Reading the Interface of a Minibinder and a Phage Protein

The starting design is a 68-residue minibinder whose three helices lie against the strands of its target, a phage protein. Every structure and outcome here is computed, and none has been checked by experiment.

Target: MKQKVHSVSYLAKAEFEFKNGVYDLVAIPSGAEVVKVTLEVVGSPTTGTVSVGFKDEANKNYFLTLEDMNKDRNAMSAKDYTATSNKVVVAEVKNAHETDIKGVLRVLYFLPSVIEVEY

Starting design: GFEEEFEELVDEAVEVFDEADKNDEEDEFAEFLQESWEEFSKEYGYEFKSEKDFFSKVMDRVMEKRNQ

The predicted pose of the binder on its target:
């Protein structure tokens, strides 16, 4: 007999101003399996860097960093993460000198549930 | 075959993603991935390590196409 834990998937989206600072964007509940984190910078920035990581870590870059707005305005994490406690995903923007630029963070994750898959 | 059907799935996924993003309905995209896995895995489940692997690969392709 094959049993499979039924998971519910979520895509969380949060927008933030691409201005210097640290932004609390997405809450990840304990037990979540993060599949992918993506960051998109919308507009035509030529300055600024942004990193995405955890609020409780000094270096807020666990998932990704965008270093050169002239080359790439999108990034995706390759790292998996399984939460053993509630976590807050943050973005940290540095050296941004332009206005009317927006960041969009997306987190695709599963929450396991105790439901057998029946056929 | 698999390559053609997966490409068709990815093309549809891009459309679903863009519509969901426009309407702030991201759960619709997550539901699409879930439903797609349930159907696609019947014939092609062996191409993936897990449901998570399928989601990751589809998402990679969706974002790749959006960045082109």

The binder's Phe17, Phe29, Leu33, Phe55 and Met59 cover a hydrophobic patch formed by target Leu11, Leu108 and Phe110. Around it, binder Asp21, Asp24 and Glu26 pair with target Lys13, while the third helix reaches target Lys36, Glu40, Asn74 and Asp80. Each trial makes substitutions in the working design, the best binder so far, and is compared with it.

Trial 1. Problem: How would binding shift if the binder took on tryptophan 37 to glutamine and serine 56 to tryptophan? Solution: It would likely weaken greatly. Position 37 has no steady target contact in either form. Trp56 trades a hydrogen bond to target Lys36 for packing on Val35, Lys36, Ala78 and Asp80, and binder Phe55 leaves target Leu108. The bulky ring may displace the helix, though losing Trp37 could also unsettle the fold.

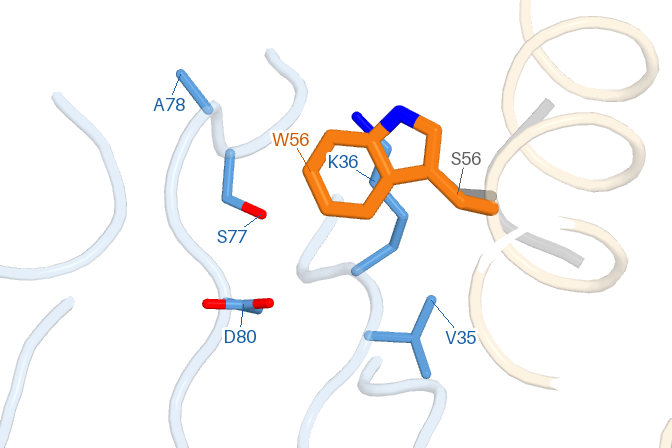
Serine 56 to tryptophan near target Val35, Lys36 and Asp80, with the old side chain gray, the new one orange and target residues blue. Only one of the repeated predictions is pictured each time, with dashes for its possible hydrogen bonds; the text goes by what most predictions agree on, which may be fewer bonds.

Trial 2. Problem: Serine 56 to alanine with methionine 63 to lysine would impair recognition. True? Solution: True; predicted recognition is badly impaired, and no reliable complex emerges. Alanine cannot keep the hydrogen bond to target Lys36, and lysine brings charge to where Met63 rested on target Thr38 and Met76. Either could be costly.

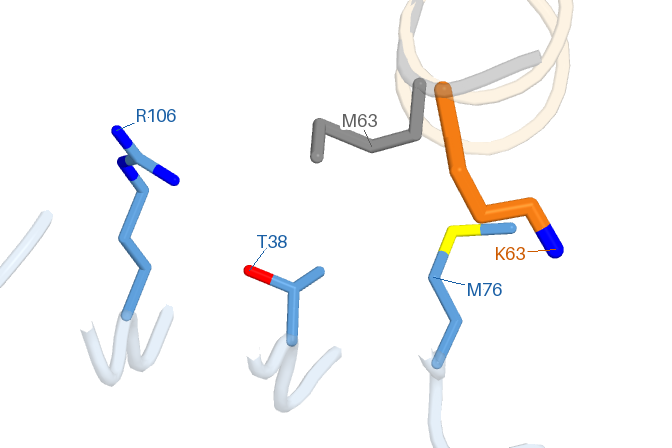
Methionine 63 to lysine, overlaid on the earlier design's pose, near target Thr38 and Met76.

Trial 3. Problem: Is phenylalanine 17 to isoleucine with lysine 52 to arginine predicted to strengthen or weaken binding? Solution: To weaken it. Ile17 still touches target Arg106 but misses Leu11, and Arg52 moves its salt bridge from target Asp80 to Glu33. Binder Asp21 and Asp24 also lose bonds to target Lys13, suggesting a loosening around the first helix that new packing along the third cannot offset.

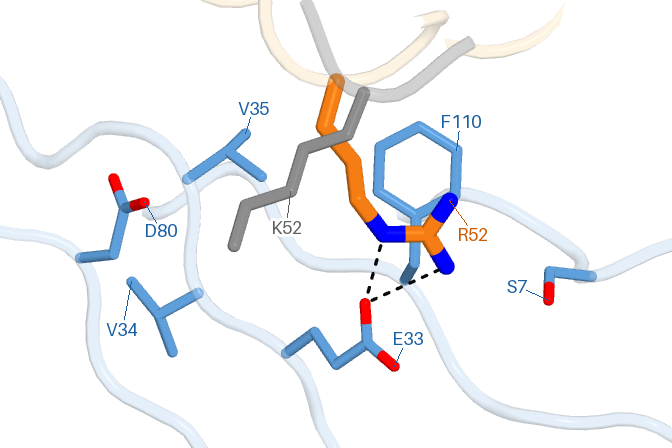
Lysine 52 to arginine among target Glu33, Val35, Asp80 and Phe110.

Trial 4. Problem: Is it correct that glutamine 34 to phenylalanine with aspartate 60 to glutamate outperforms the working design? Solution: Incorrect; it is predicted to bind far less well. Phe34 only grazes target Ser7, much as Gln34 grazed Ser7 and Ser9. Glu60 keeps the salt bridge to target Lys36 and adds packing on Lys36 and Met76. These contacts do not explain the drop.

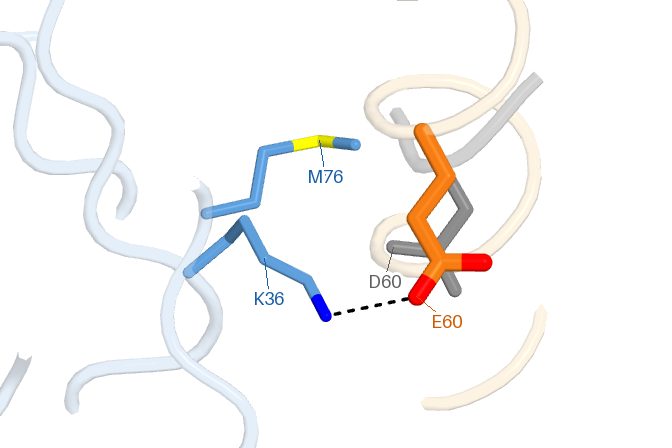
Aspartate 60 to glutamate beside target Lys36 and Met76.

Trial 5. Problem: Do aspartate 27 to glutamate and methionine 59 to glycine make a poorer binder? Solution: Yes, a far poorer one in the model, with no dependable placement. Asp27 hardly reached target Tyr10, whereas Met59 lay against target Lys36 and Leu108. Glycine removes that packing and tends to destabilize helices, making it the likelier cause.

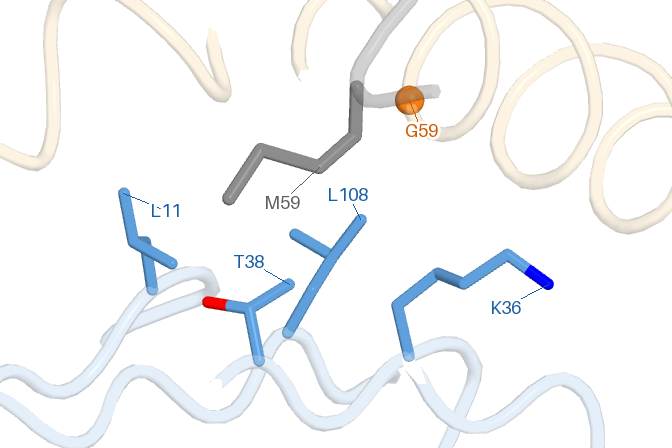
Methionine 59 to glycine near target Lys36 and Leu108.

Trial 6. Problem: Do glutamate 26 to lysine and phenylalanine 55 to isoleucine enhance affinity? Solution: No, predicted affinity falls steeply and the pose becomes uncertain. Glu26 paired with target Lys13, which a lysine should repel. Isoleucine lacks the broad ring that spanned target Ser9, Leu108 and Phe110. Both may contribute.

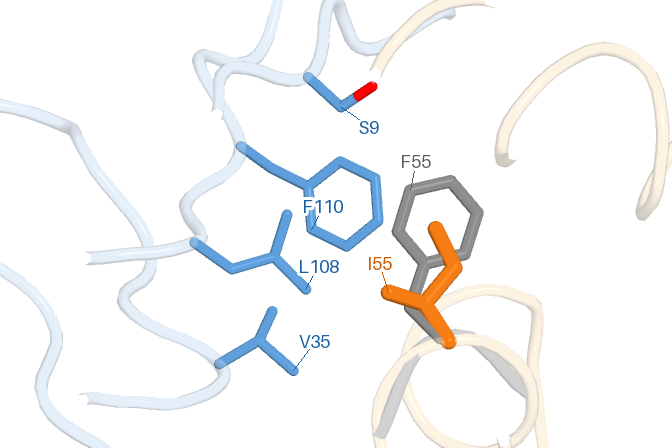
Phenylalanine 55 to isoleucine, overlaid on the earlier design's pose, near target Ser9, Leu108 and Phe110.

Trial 7. Problem: How would binding shift with arginine 66 to lysine and asparagine 67 to leucine? Solution: It would likely weaken. Lys66 loses the salt bridge to target Glu40 yet stays near the like charge of target Arg106. Leu67 still touches target Asn74 but cannot hydrogen bond to it. Losing polar partners at this edge plausibly explains the decline.

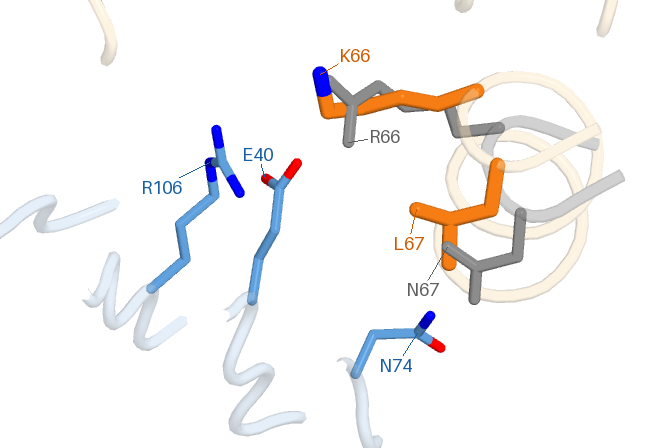
Arginine 66 to lysine and asparagine 67 to leucine near target Glu40, Asn74 and Arg106.

Trial 8. Problem: Glutamine 34 to serine with glutamate 51 to methionine would impair recognition. True? Solution: Not true; predicted recognition improves. Ser34 hydrogen bonds to target Ser9, and Met51 offers target Phe110 a nonpolar neighbour, which probably suits the ring better than an acid. Binder Asp27 gains a hydrogen bond to the backbone of target Leu11, while Ala30 loses its bond to target Ser9 and Arg66 its bridge to target Glu40. This variant becomes the working design.

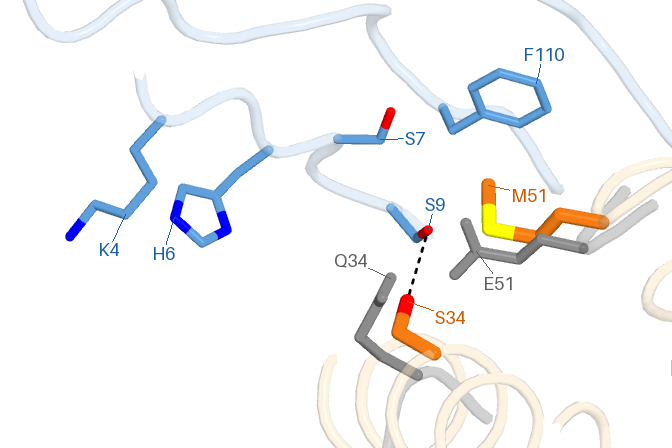
Glutamine 34 to serine and glutamate 51 to methionine near target Ser7, Ser9 and Phe110.

Trial 9. Problem: Is phenylalanine 17 to alanine with asparagine 67 to histidine predicted to strengthen or weaken binding? Solution: To weaken it greatly, leaving no trustworthy arrangement. Phe17 covered target Leu11 and Arg106, which a methyl group can hardly do. That seems more serious than changing the polar neighbour of target Asn74, although this trial cannot separate them.

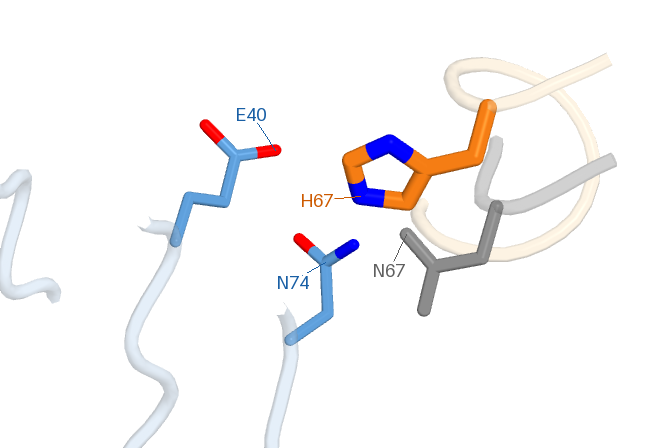
Asparagine 67 to histidine near target Glu40 and Asn74.

Trial 10. Problem: Is it correct that methionine 51 to arginine with asparagine 67 to histidine outperforms the working design? Solution: Incorrect; predicted binding is on par, so neither is kept. Arg51 still packs on target Phe110 and hydrogen bonds to the backbone of Ser7. His67 touches target Glu40 and hydrogen bonds to Asn74. Histidine is tolerated here, which points to Ala17 as the trouble in trial 9.

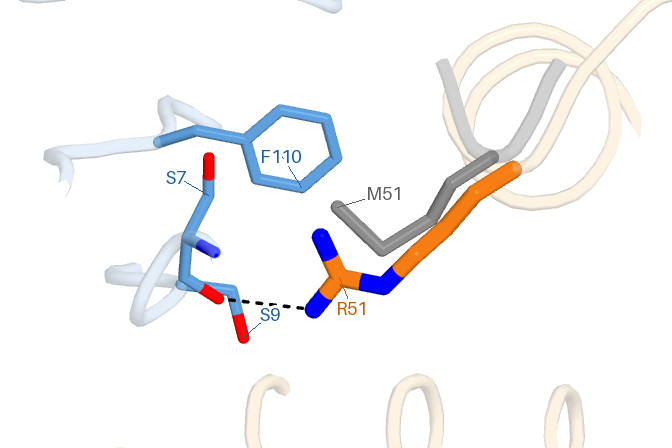
Methionine 51 to arginine near target Ser7 and Phe110.

Trial 11. Problem: Do serine 34 to glutamine and asparagine 67 to histidine make a poorer binder? Solution: No, a better one by prediction. The restored Gln34 keeps the hydrogen bond to target Ser9 and also packs on Ser7. His67 forms a hydrogen bond to target Asn74, which Asn67 only touched in the working design. Either gain may help, and both substitutions join Met51 in the new working design.

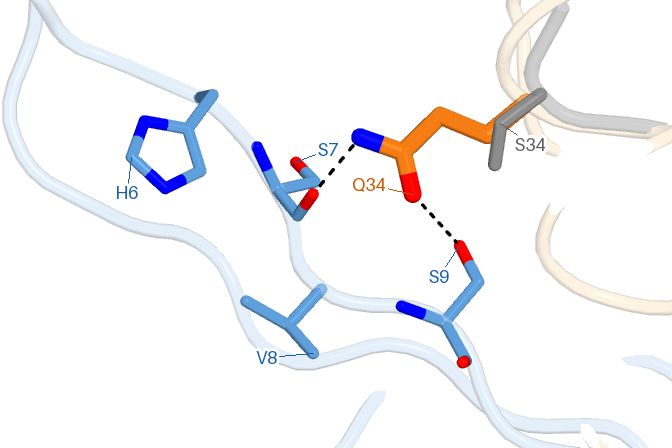
Serine 34 to glutamine beside target Ser7 and Ser9.

Trial 12. Problem: Do phenylalanine 17 to serine and phenylalanine 55 to leucine enhance affinity? Solution: No, computed affinity is much diminished. Ser17 lets go of target Leu11 and Arg106. Leu55 keeps target Val35 but loses Ser9, Leu108 and Phe110, and binder Asp27 and His67 lose their hydrogen bonds. Removing both rings probably leaves too little covering the hydrophobic patch.

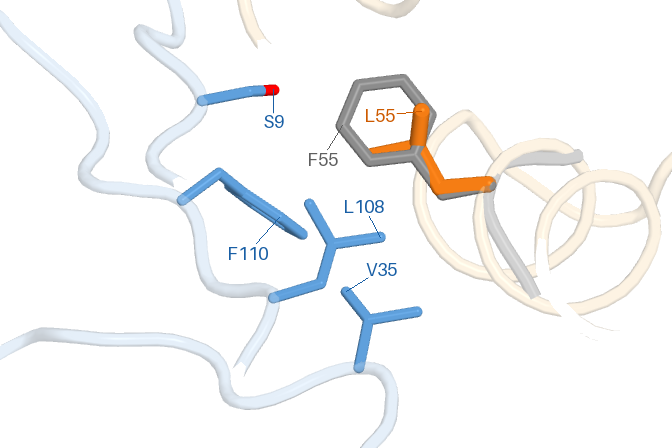
Phenylalanine 55 to leucine near target Val35, Leu108 and Phe110.

Trial 13. Problem: How would binding shift with leucine 33 to methionine and phenylalanine 55 to isoleucine? Solution: It would likely weaken sharply. Met33 drops leucine's contact with target Leu108. Ile55 holds target Leu108 and Phe110 but loses Ser9 and Val35, and binder Asp27 slips from target Tyr10 and Leu11. Reshaping two neighbours of Leu108 may spoil the fit.

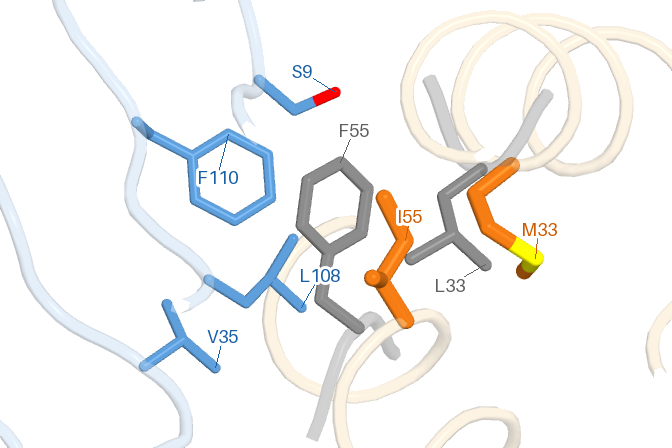
Leucine 33 to methionine and phenylalanine 55 to isoleucine near target Leu108 and Phe110.

Trial 14. Problem: Aspartate 18 to glutamate with glutamine 34 to glutamate would impair recognition. True? Solution: Not true; predicted recognition stays steady, and the working design stands. Position 18 makes no lasting target contact either way. Glu34 packs on target Ser7 and Ser9 and hydrogen bonds to Ser9, including its backbone. An acid apparently serves these serines as well as an amide.

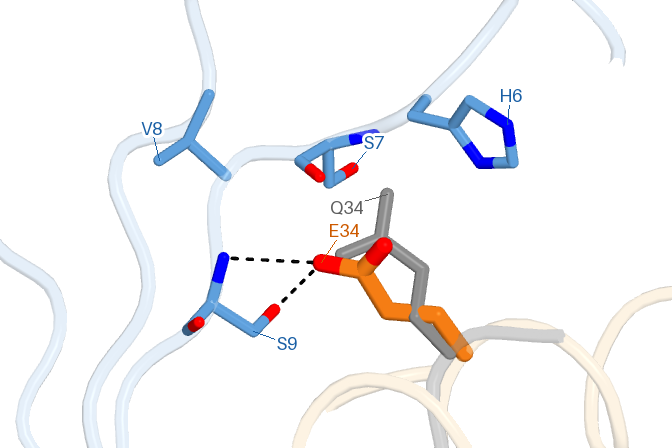
Glutamine 34 to glutamate beside target Ser7 and Ser9.

Trial 15. Problem: Is phenylalanine 55 to leucine with arginine 66 to phenylalanine predicted to strengthen or weaken binding? Solution: Neither; it stays about the same, and the pair is not adopted. Leu55 retains target Val35 and Phe110 but loses Ser9 and Leu108. Phe66 scarcely meets the target, yet removes a positive charge beside target Arg106, which may offset lost packing and the lost hydrogen bonds of binder Asp27 and His67. Alternatively, Leu55 costs little and Ser17 drove the fall in trial 12.

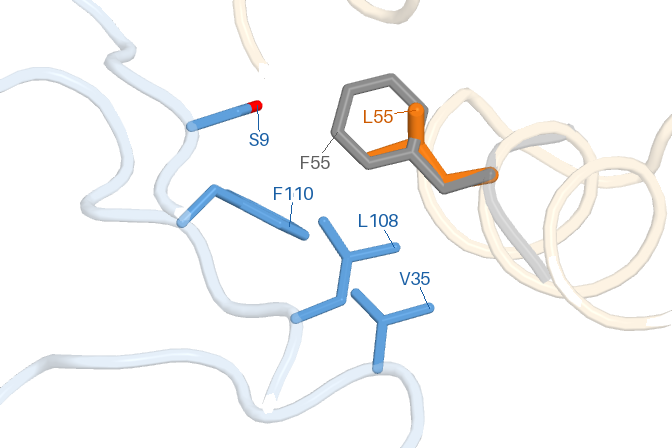
Phenylalanine 55 to leucine near target Ser9, Val35 and Phe110.

Trial 16. Problem: Is it correct that phenylalanine 29 to tryptophan with glutamine 34 to leucine outperforms the working design? Solution: Incorrect; its predicted binding is far worse. Trp29 keeps target Leu11 and reaches Leu108, which binder Phe55 vacates, suggesting crowding. Leu34 cannot hydrogen bond to target Ser9 and only brushes the serines, while binder Asp27 loses target Tyr10 and Leu11.

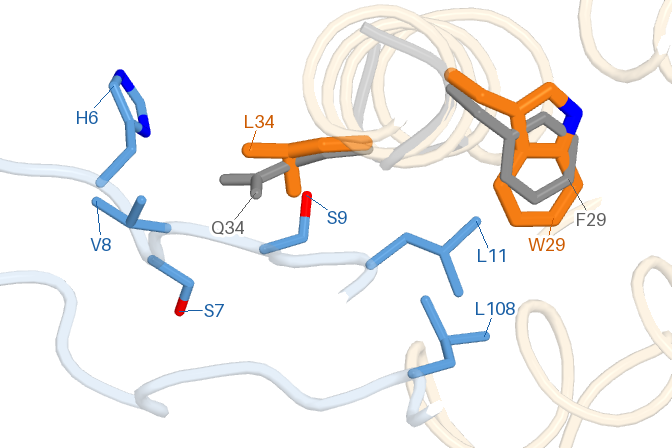
Phenylalanine 29 to tryptophan and glutamine 34 to leucine near target Ser9, Leu11 and Leu108.

Trial 17. Problem: Do glutamate 26 to leucine and methionine 51 to asparagine make a poorer binder? Solution: Yes, a much poorer one in the model. Leu26 still packs on target Leu11 and Lys13 but forfeits the salt bridge. Asn51, shorter than methionine, hardly reaches target Phe110. Binder Asp27 and Gln34 also lose hydrogen bonds, so the damage seems to spread along the second helix.

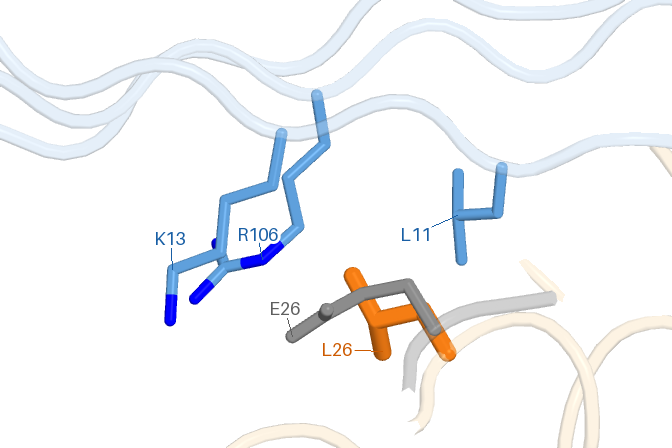
Glutamate 26 to leucine beside target Leu11 and Lys13.

Trial 18. Problem: Do phenylalanine 17 to tyrosine and phenylalanine 55 to valine enhance affinity? Solution: No, expected affinity is greatly reduced. Tyr17 preserves the packing on target Leu11 and Arg106 and adds a hydrogen bond to Arg106. Val55 loses target Ser9 and Val35, and binder Lys52 leaves target Phe110. The small valine is the likelier cause, though tyrosine is untested alone.

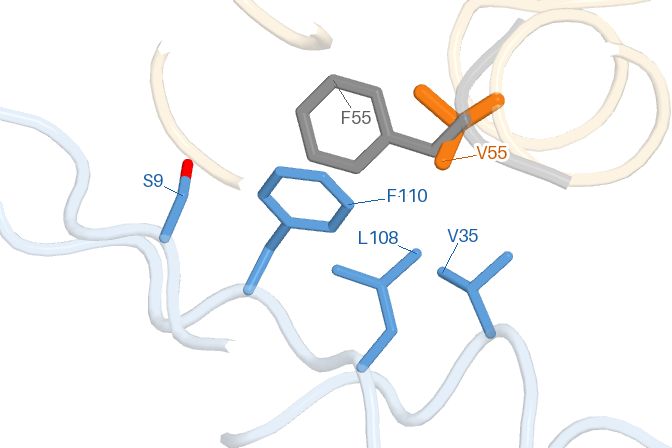
Phenylalanine 55 to valine near target Val35, Leu108 and Phe110.

Trial 19. Problem: How would binding shift with phenylalanine 17 to valine and phenylalanine 55 to methionine? Solution: It would likely weaken a great deal. Val17 has no steady hold on the target, Met55 retains only target Leu108, and binder Asp21 loses its backbone hydrogen bond to target Lys13. Being nonpolar appears insufficient without the reach and shape to cover the patch.

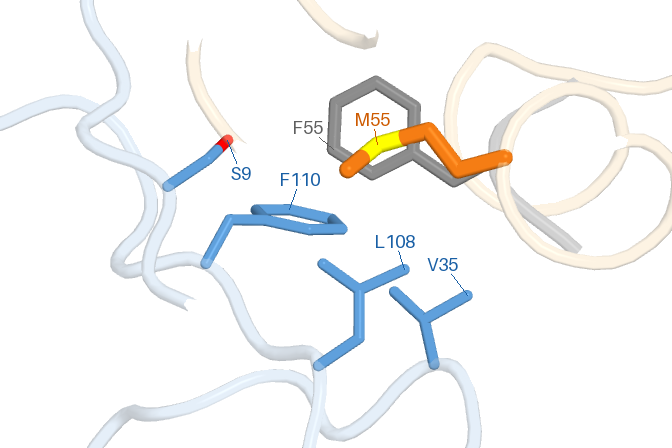
Phenylalanine 55 to methionine near target Leu108 and Phe110.

The best design overall comes from trial 11. It differs from the start by glutamate 51 to methionine and asparagine 67 to histidine, and is predicted to bind better, with a confidently modelled interface.

Final design: GFEEEFEELVDEAVEVFDEADKNDEEDEFAEFLQESWEEFSKEYGYEFKSMKDFFSKVMDRVMEKRHQ

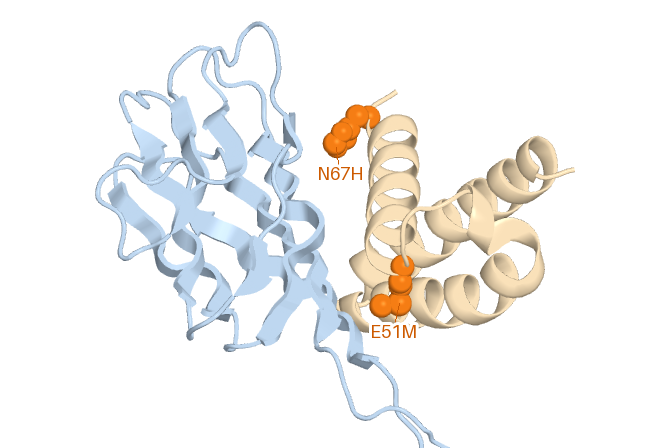
The final complex, with the target pale blue, the binder pale orange and the side chains that differ from the start as orange spheres.

Because substitutions came in pairs, preferences at single positions remain inferences. The predictions favor a hydrophobic centre, with binder Phe17 and Phe29 on target Leu11, Leu33 and Met59 on target Leu108, Phe55 across target Val35, Leu108 and Phe110, and Met63 on target Met76. Position 51 seems to need a long side chain against target Phe110, such as methionine or arginine.

Around that centre they favor acids at binder positions 21, 24 and 26 for target Lys13, Ser56 and Asp60 for target Lys36, and Lys52 for target Glu33 and Asp80. Hydrogen-bonding side chains suit position 34, facing target Ser9, and position 67, facing target Asn74. Arg66 appears replaceable.

The predictions argue against shrinking the side chains at 17 or 59, removing the acid at 26, adding charge at 63, placing tryptophan at 29 or 56, or putting nonpolar residues at 34 or 67. Phenylalanine remains the safest choice at 55, where only leucine held level, and only alongside Phe66.